The binder covers a loop-rich face of a RICIN domain-containing protein from Pseudonocardiaceae, where exposed hydrophobic side chains lie among charged groups and open stretches of backbone. All structures here are models, so every effect on binding is a prediction and not a measurement.

Target sequence: MEFRNALRRVTTWGVTIAAAGTMLITAGTGTAMANTGEEEAPVTALASYTINNANTGNCLTANQIVDHINAVFTNTCVGADSQKWSIAGGKFVNVGTGQCLDHFGDFIATSHCFGDTHEKVKYQRWTADSTPKKWIRNAWFTGSCMHSGGGAVEYVTPRACGSSSSRWTFAPV

Starting binder, an 83-residue minibinder: MKKILKQIESPKVDAQLRKKKNGEEVIVLVKKDLPPVTQEELDSVSSSFSNGNVAIIPVSELKSEEGKQRVLDALRDLHYSKQ

Folding the sequences together gives this model.
């Protein structure tokens, strides 16, 4: 059985046997891990907002539909929990999914929230400037801003910081 | 699937929908500076596989949040592999 050098760089396919067969099955089938279990967020401890694109007025929305992988897009504001965000410590937590806004370099999605000491939490921290219509930047990928185009439904992507399509308002929920 | 591939489009990581000999559809993620995954390699993978250079994840796993997270983790590793 041949493996490419790239595939063999790992301690190889032996890793899959140690846990994959059993652990993947139990994790994937048995227990919707934390299937909503940690939903016991602190009551009213965090302010929640809609985050509206300054050009279109559309709401930052976390995808709950299976035709994407936790996509973040702008869509018509309809009051859904998927359009509400709890903001604390630079983390943007989607109320509908419980997931954190996360920067993957070339795209933005929601992901499992990392603890504050985890090495990857840096990708889930964001800053906003002090203007009423704010640029929102990832604290690690500081060279770009959250951007959304002018359509009714648009992906949110990292782009050069610019005009109203890259500016956002926060509205208390 | 077309929406997923568009969502995760990247100048650094190639993302393709592929099909194994047994008919199972998989998402194949590979750094663009590496050779494509061969059909023989694809058919040798019996479950999801991921390392810092390649990930092969059955499309059926996207029905769960855990499977979606596995794709996202693989993309991060491929994009940000060892600094």

Helix 1 of the binder lies against the target's D67, H68 and I69, while helix 4 runs from I69 across F104 and F107 toward K120 and Y123. Each candidate is built on the incumbent, the best design so far, and compared with it.

## Candidate 1: helix 4

With Q69->H, predicted affinity falls sharply. The binder's Q69 rests against the target's H112 and hydrogen-bonds to its backbone, whereas the histidine variant has no reliable bound model. A rigid ring may be unable to place a hydrogen-bonding group where flexible glutamine does.

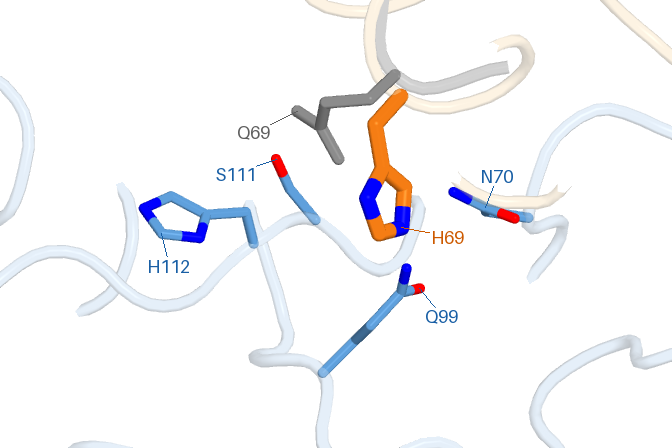
Q69->H, laid onto the earlier pose, near target Q99, S111 and H112, with the old side chain gray, the new one orange and target residues blue. These views use one predicted model apiece and draw its polar contacts as dashes; only those that persist from model to model count as bonds in the text.

## Candidate 2: a loop and two helices

Computationally, the binder carrying V37->P/L62->F/L72->K binds far less well than the incumbent. In the incumbent, V37 has no lasting contact, L62 touches target I69, and L72 nestles among target I69, N70, F104 and F107. The variant finds no convincing placement. A charged lysine in that largely hydrophobic patch is a plausible cause, though the three replacements cannot be separated.

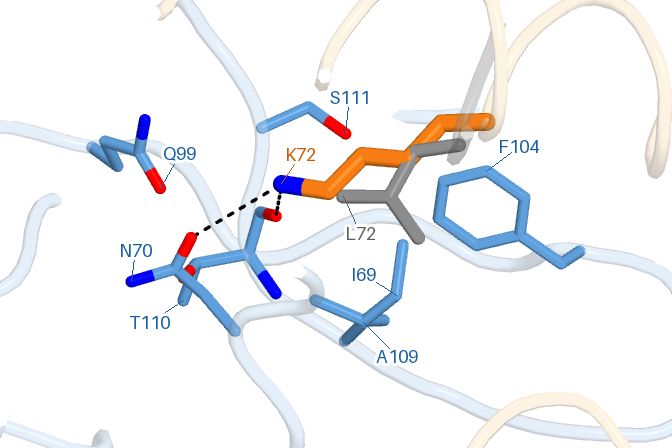
L72->K among target I69, N70 and F104.

## Candidate 3: a loop and helix 4

The computed outcome for V37->W/L72->T/R76->W is strongly negative for binding. The binder's R76 forms a salt bridge with target D102 and lies along F104 and Y123. Tryptophan cannot supply that charge, and threonine is shorter and more polar than L72. Either could explain why no dependable complex emerges, and an effect of the loop replacement cannot be excluded.

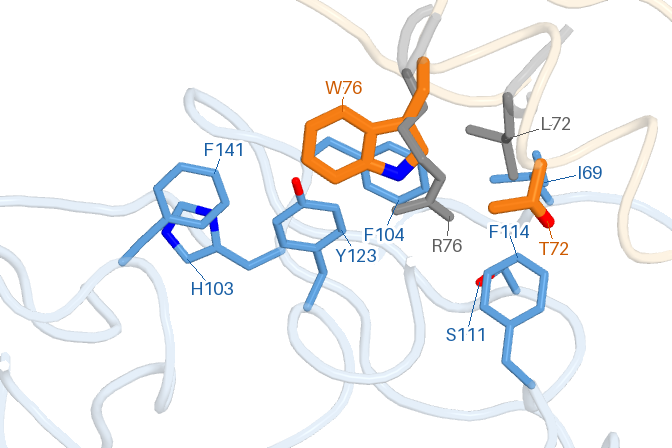
R76->W and L72->T near target I69, F104 and Y123.

## Candidate 4: three sites in helix 4

Against the target, K68->E/L72->N/Y80->L is predicted to perform far worse than the incumbent. The binder's K68 leans on target I69, and its Y80 hydrogen-bonds to the target backbone from H103 to G105 while touching Y123 and F141. The variant reverses a charge, puts an amide in the hydrophobic patch and removes the tyrosine's ring and hydroxyl. Its placement is too uncertain to apportion blame.

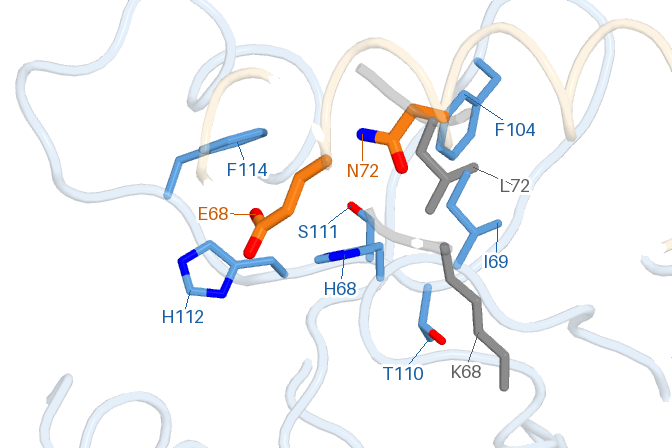
L72->N and K68->E near target H68, I69 and F104.

## Candidate 5: position 72

L72->H, placed alone in the incumbent, shifts predicted binding steeply downward. Leucine's contacts with target I69, F104 and F107 give way to a complex that cannot be modeled with confidence. This one replacement is enough to cause the loss, suggesting that a flat, polar ring suits the patch poorly.

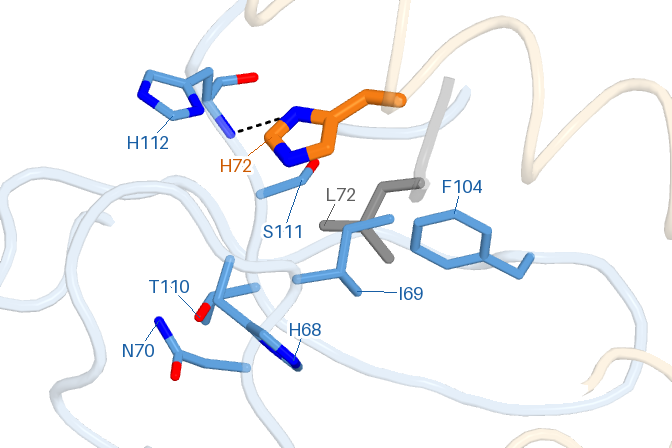
L72->H near target I69, N70 and F104.

## Candidate 6: a loop and helix 4

Bearing F49->Y/N51->D/H79->K, the binder is predicted to bind much more strongly. Where F49 only grazed target W13, Y49 lies against target L7 and V10 and hydrogen-bonds to the L7 backbone. Binder position 51 remains peripheral. H79 simply rested on target G105 and D106, but K79 forms a salt bridge with D106 and a hydrogen bond to the F104 backbone.

The binder also shifts, moving its R76 away from the like charge of target K120 and easing its S10 off D106. The new polar bonds plausibly help, but no single replacement can take the credit. All three are carried forward in the new incumbent.

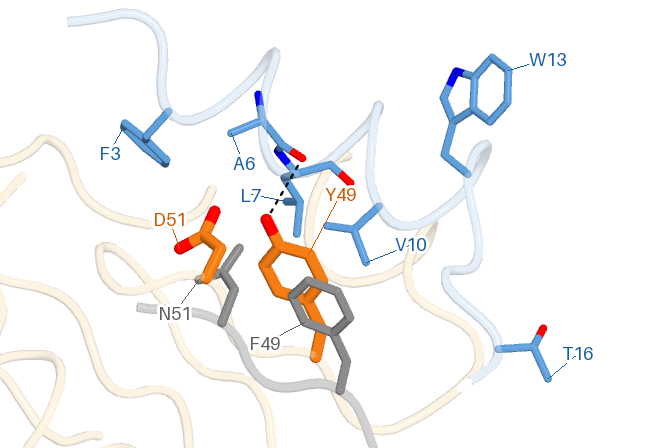
F49->Y and N51->D near target F3, L7, V10 and W13.

## Candidate 7: a strand and two helices

With D14->R/L42->V/V71->L, predicted affinity drops steeply. Of these binder residues, only V71 steadily touches the target, at I69, and the variant has no trustworthy docked structure. Leucine might crowd I69, or the other replacements might disturb the binder's fold; the contacts cannot decide.

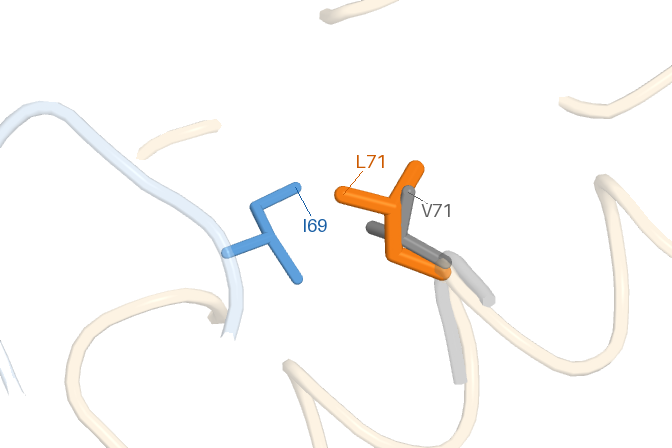
V71->L, laid onto the earlier pose, beside target I69.

## Candidate 8: position 76

In the computation, the binder carrying R76->L compares very unfavorably with the incumbent. The incumbent's arginine pairs with target D102, hydrogen-bonds to the H103 backbone and lies against F104 and Y123. Leucine can make neither polar bond, and no reliable complex remains. The site appears to need arginine's reach and charged tip as well as its hydrocarbon stem.

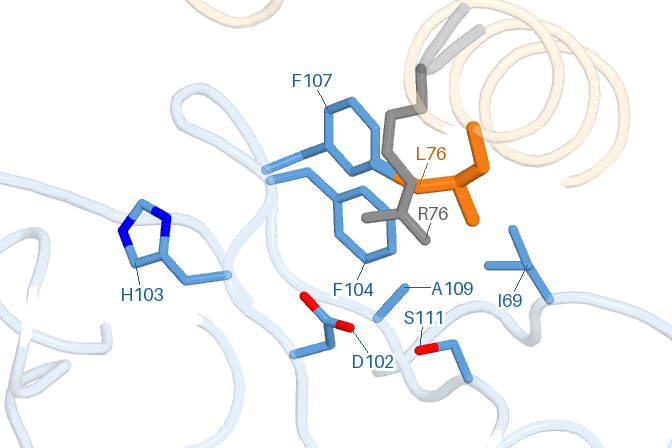
R76->L near target D102, H103 and F104.

## Candidate 9: position 72

Computed against the incumbent, L72->V is strongly negative for binding. Valine keeps the contact with target F104 but loses I69, N70 and F107. Elsewhere, binder I8 leaves F107, K79 loses its backbone hydrogen bond, and Y80 leaves F141. Hydrophobicity alone seems insufficient: valine is probably too short to span the patch, and its branching is less favorable in a helix.

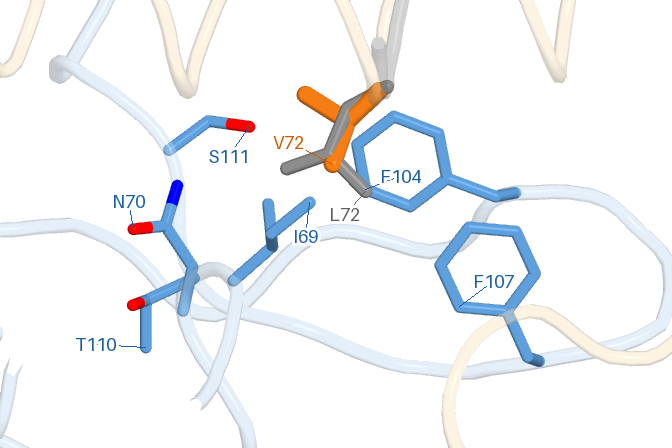
L72->V among target I69, F104 and F107.

## Candidate 10: position 68

The K68->Y variant is predicted to perform far worse against the target than the incumbent. Tyrosine keeps lysine's contact with target I69 and adds Q64, and new hydrogen bonds appear elsewhere. However, binder I8 loses target F107 and binder Y80 loses G105. The ring may unsettle the seating of the helices, although these mixed changes do not clearly explain so large a loss.

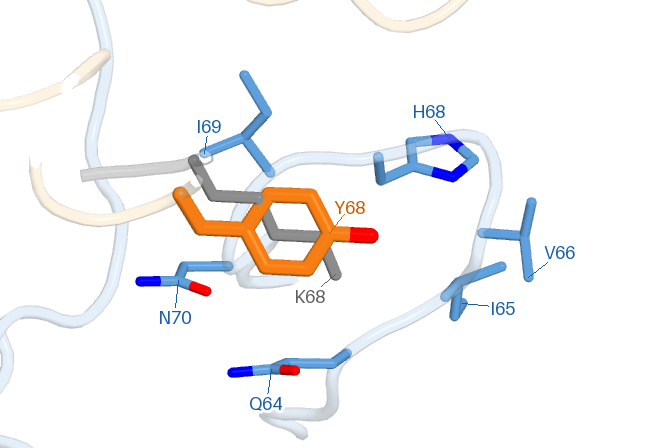
K68->Y near target Q64, H68 and I69.

## Candidate 11: two helices and a loop

Introducing Q7->M/Y49->I/L75->M into the incumbent moves predicted binding sharply for the worse. Binder M7 touches target I69, A71 and F107 but lacks glutamine's hydrogen bond to the I69 backbone and its contact with Y155. Binder I49 trades tyrosine's hydrogen bond and packing at target L7 for contact with F3, while M75 stays on F107. The binder shifts and gains other backbone bonds, leaving the cause unresolved.

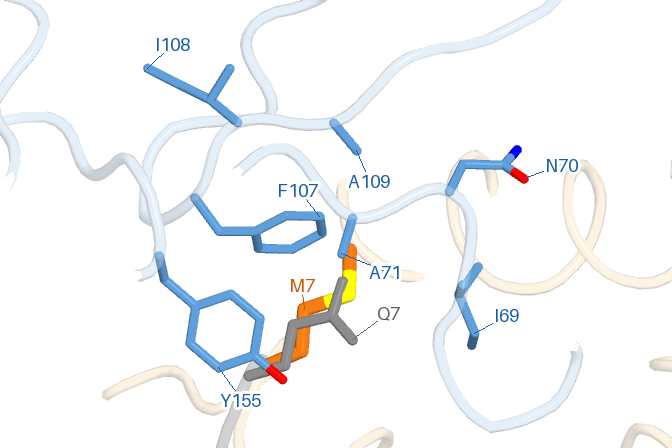
Q7->M near target I69, A71, F107 and Y155.

## Candidate 12: a loop and helix 4

Bearing N53->Y/E65->R/Q69->M, the binder is expected to bind much less strongly. Binder position 53 loses its faint touch on target F3. R65 abandons glutamate's partner, target Q99, for Q64, H68 and N70, and M69 moves from target S111 and H112 to I69 and F104. As the binder shifts, its I4 loses target D67, H68 and I69. The new contacts apparently fail to compensate for those displaced.

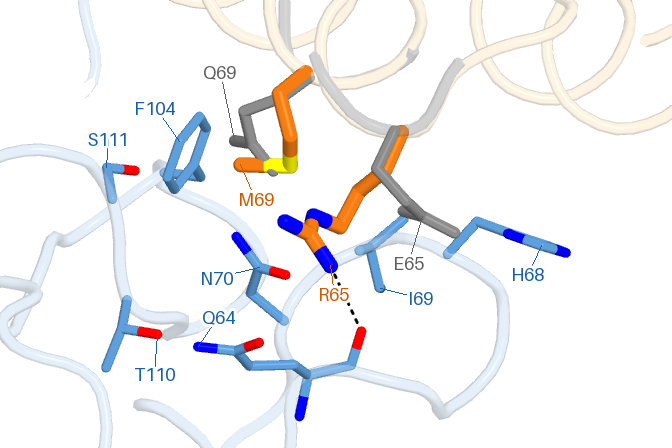
E65->R and Q69->M, with the old binder laid onto the new pose, near target Q64, I69, N70 and F104.

## Candidate 13: position 7

With Q7->S, predicted affinity declines sharply. The binder's glutamine touches target I69 and Y155 and hydrogen-bonds to the I69 backbone, but serine retains only Y155. Binder R76 also approaches the like-charged target K120 again. Serine may be too small to fill the space between helix 1 and the target.

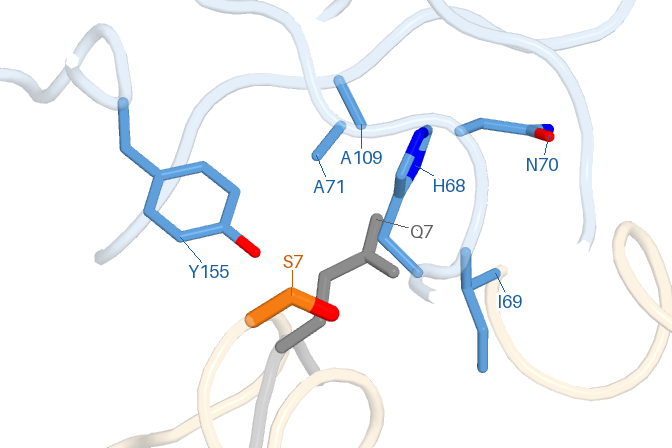
Q7->S near target I69, A71 and Y155.

## Candidate 14: the N-terminus and helix 4

Computationally, the binder carrying M1->R/L72->Y/R76->I binds far less favorably than the incumbent. M1 has no regular target contact, but tyrosine puts a large ring in L72's place on the hydrophobic patch, and isoleucine removes R76's salt bridge to target D102. No credible bound arrangement results, consistent with the single replacements at binder positions 72 and 76.

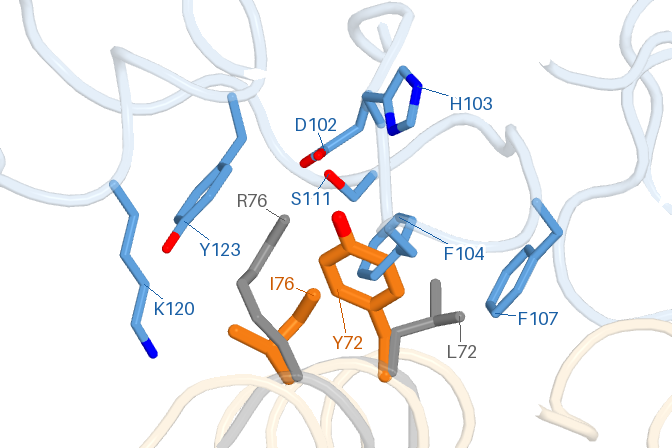
L72->Y and R76->I, laid onto the earlier pose, near target D102, F104 and F107.

## Candidate 15: position 4

The computed outcome for I4->M is essentially flat for binding. Methionine preserves isoleucine's packing on target H68 and I69, while the contact with D67 becomes a hydrogen bond between backbones. Either hydrophobic side chain seems adequate here, and the incumbent keeps I4.

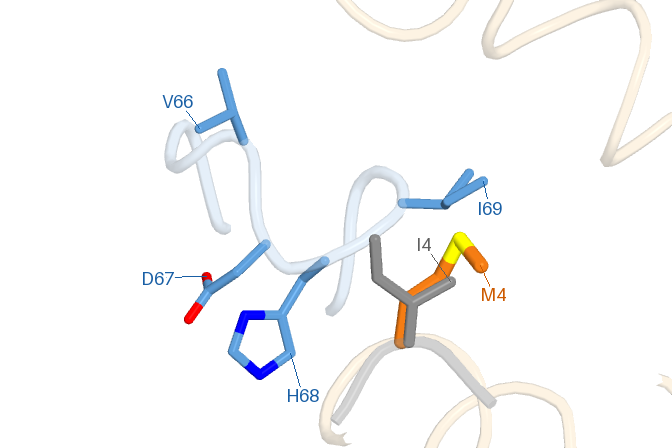
I4->M beside target D67, H68 and I69.

## Candidate 16: position 75

Against the target, the L75->H variant is predicted to perform better than the incumbent. Both side chains rest on target F107. Binder S10 regains its packing on D106, and L72 loses N70. Histidine may offer a favorable ring-to-ring contact with F107, though the contacts alone do not establish the reason. The replacement is carried forward in the new incumbent.

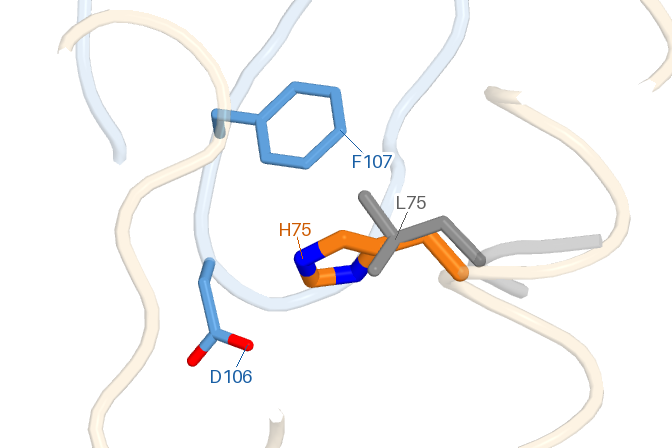
L75->H beside target D106 and F107.

## Candidate 17: position 50

S50->L, when placed in the incumbent, leaves predicted binding about where it was. The binder's serine touches target W13, whereas leucine finds no consistent partner. That contact probably contributes little, and the incumbent is retained.

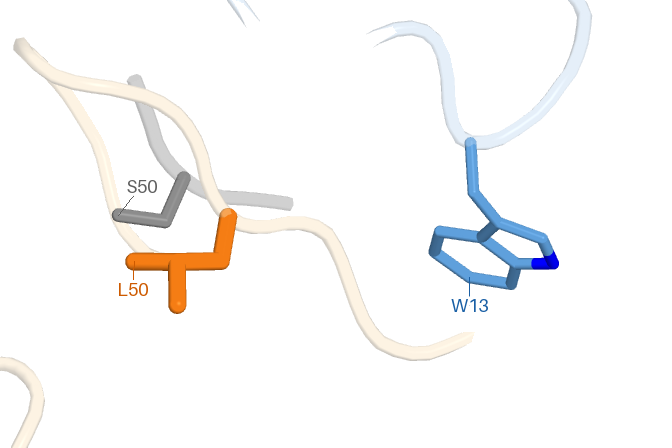
S50->L near target W13.

## Candidate 18: position 7

Bearing Q7->I, the binder is predicted to bind with roughly unchanged strength. Isoleucine keeps target H68, A71 and Y155 but gives up I69, including the backbone hydrogen bond. Binder K3 loses its salt bridge to target D67, while binder M1 and K68 gain hydrogen bonds. Set beside serine, isoleucine suggests that sufficient bulk can make glutamine's hydrogen bond dispensable. The incumbent keeps Q7.

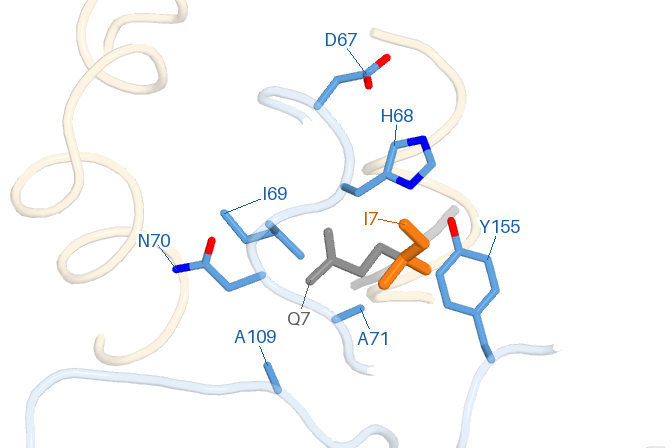
Q7->I near target H68, I69, A71 and Y155.

## The resulting design

The best design is candidate 16, which carries F49->Y/N51->D/L75->H/H79->K. It has a confidently modeled interface and is predicted to bind far better than the starting binder.

Final sequence: MKKILKQIESPKVDAQLRKKKNGEEVIVLVKKDLPPVTQEELDSVSSSYSDGNVAIIPVSELKSEEGKQRVLDAHRDLKYSKQ

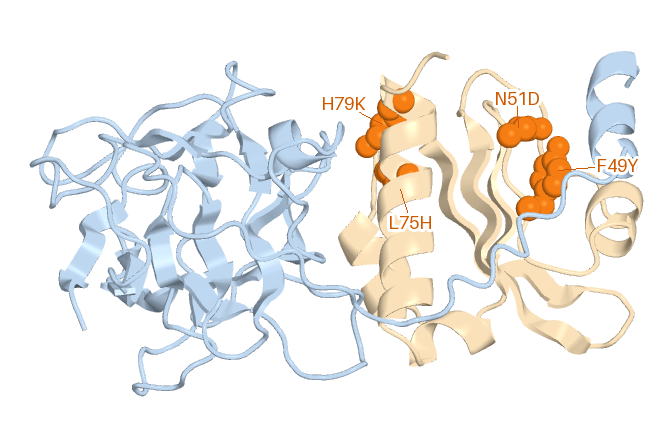
The final complex, with the target pale blue, the binder pale orange and the side chains that differ from the start as orange spheres.

## What this target wants

The predictions favor a binder anchored by helix 4, with leucine at position 72 spanning target I69, F104 and F107, and arginine at 76 reaching target D102. Glutamine is preferred at binder position 69, beside the target's H112 backbone, lysine over tyrosine at 68, and histidine over leucine at 75, against target F107. The binder's K79, paired with target D106, and Y49, on target L7, are favored only as part of a group with D51. Its Y80 covers target G105 and F141 but was never varied alone.

Helix 1 appears more tolerant, accepting isoleucine or methionine at position 4 and glutamine or isoleucine at 7, and loop position 50 accepts serine or leucine. The predictions argue against shorter, polar or aromatic residues at binder position 72, uncharged hydrophobic ones at 76, histidine at 69, tyrosine at 68 and a side chain as small as serine at 7.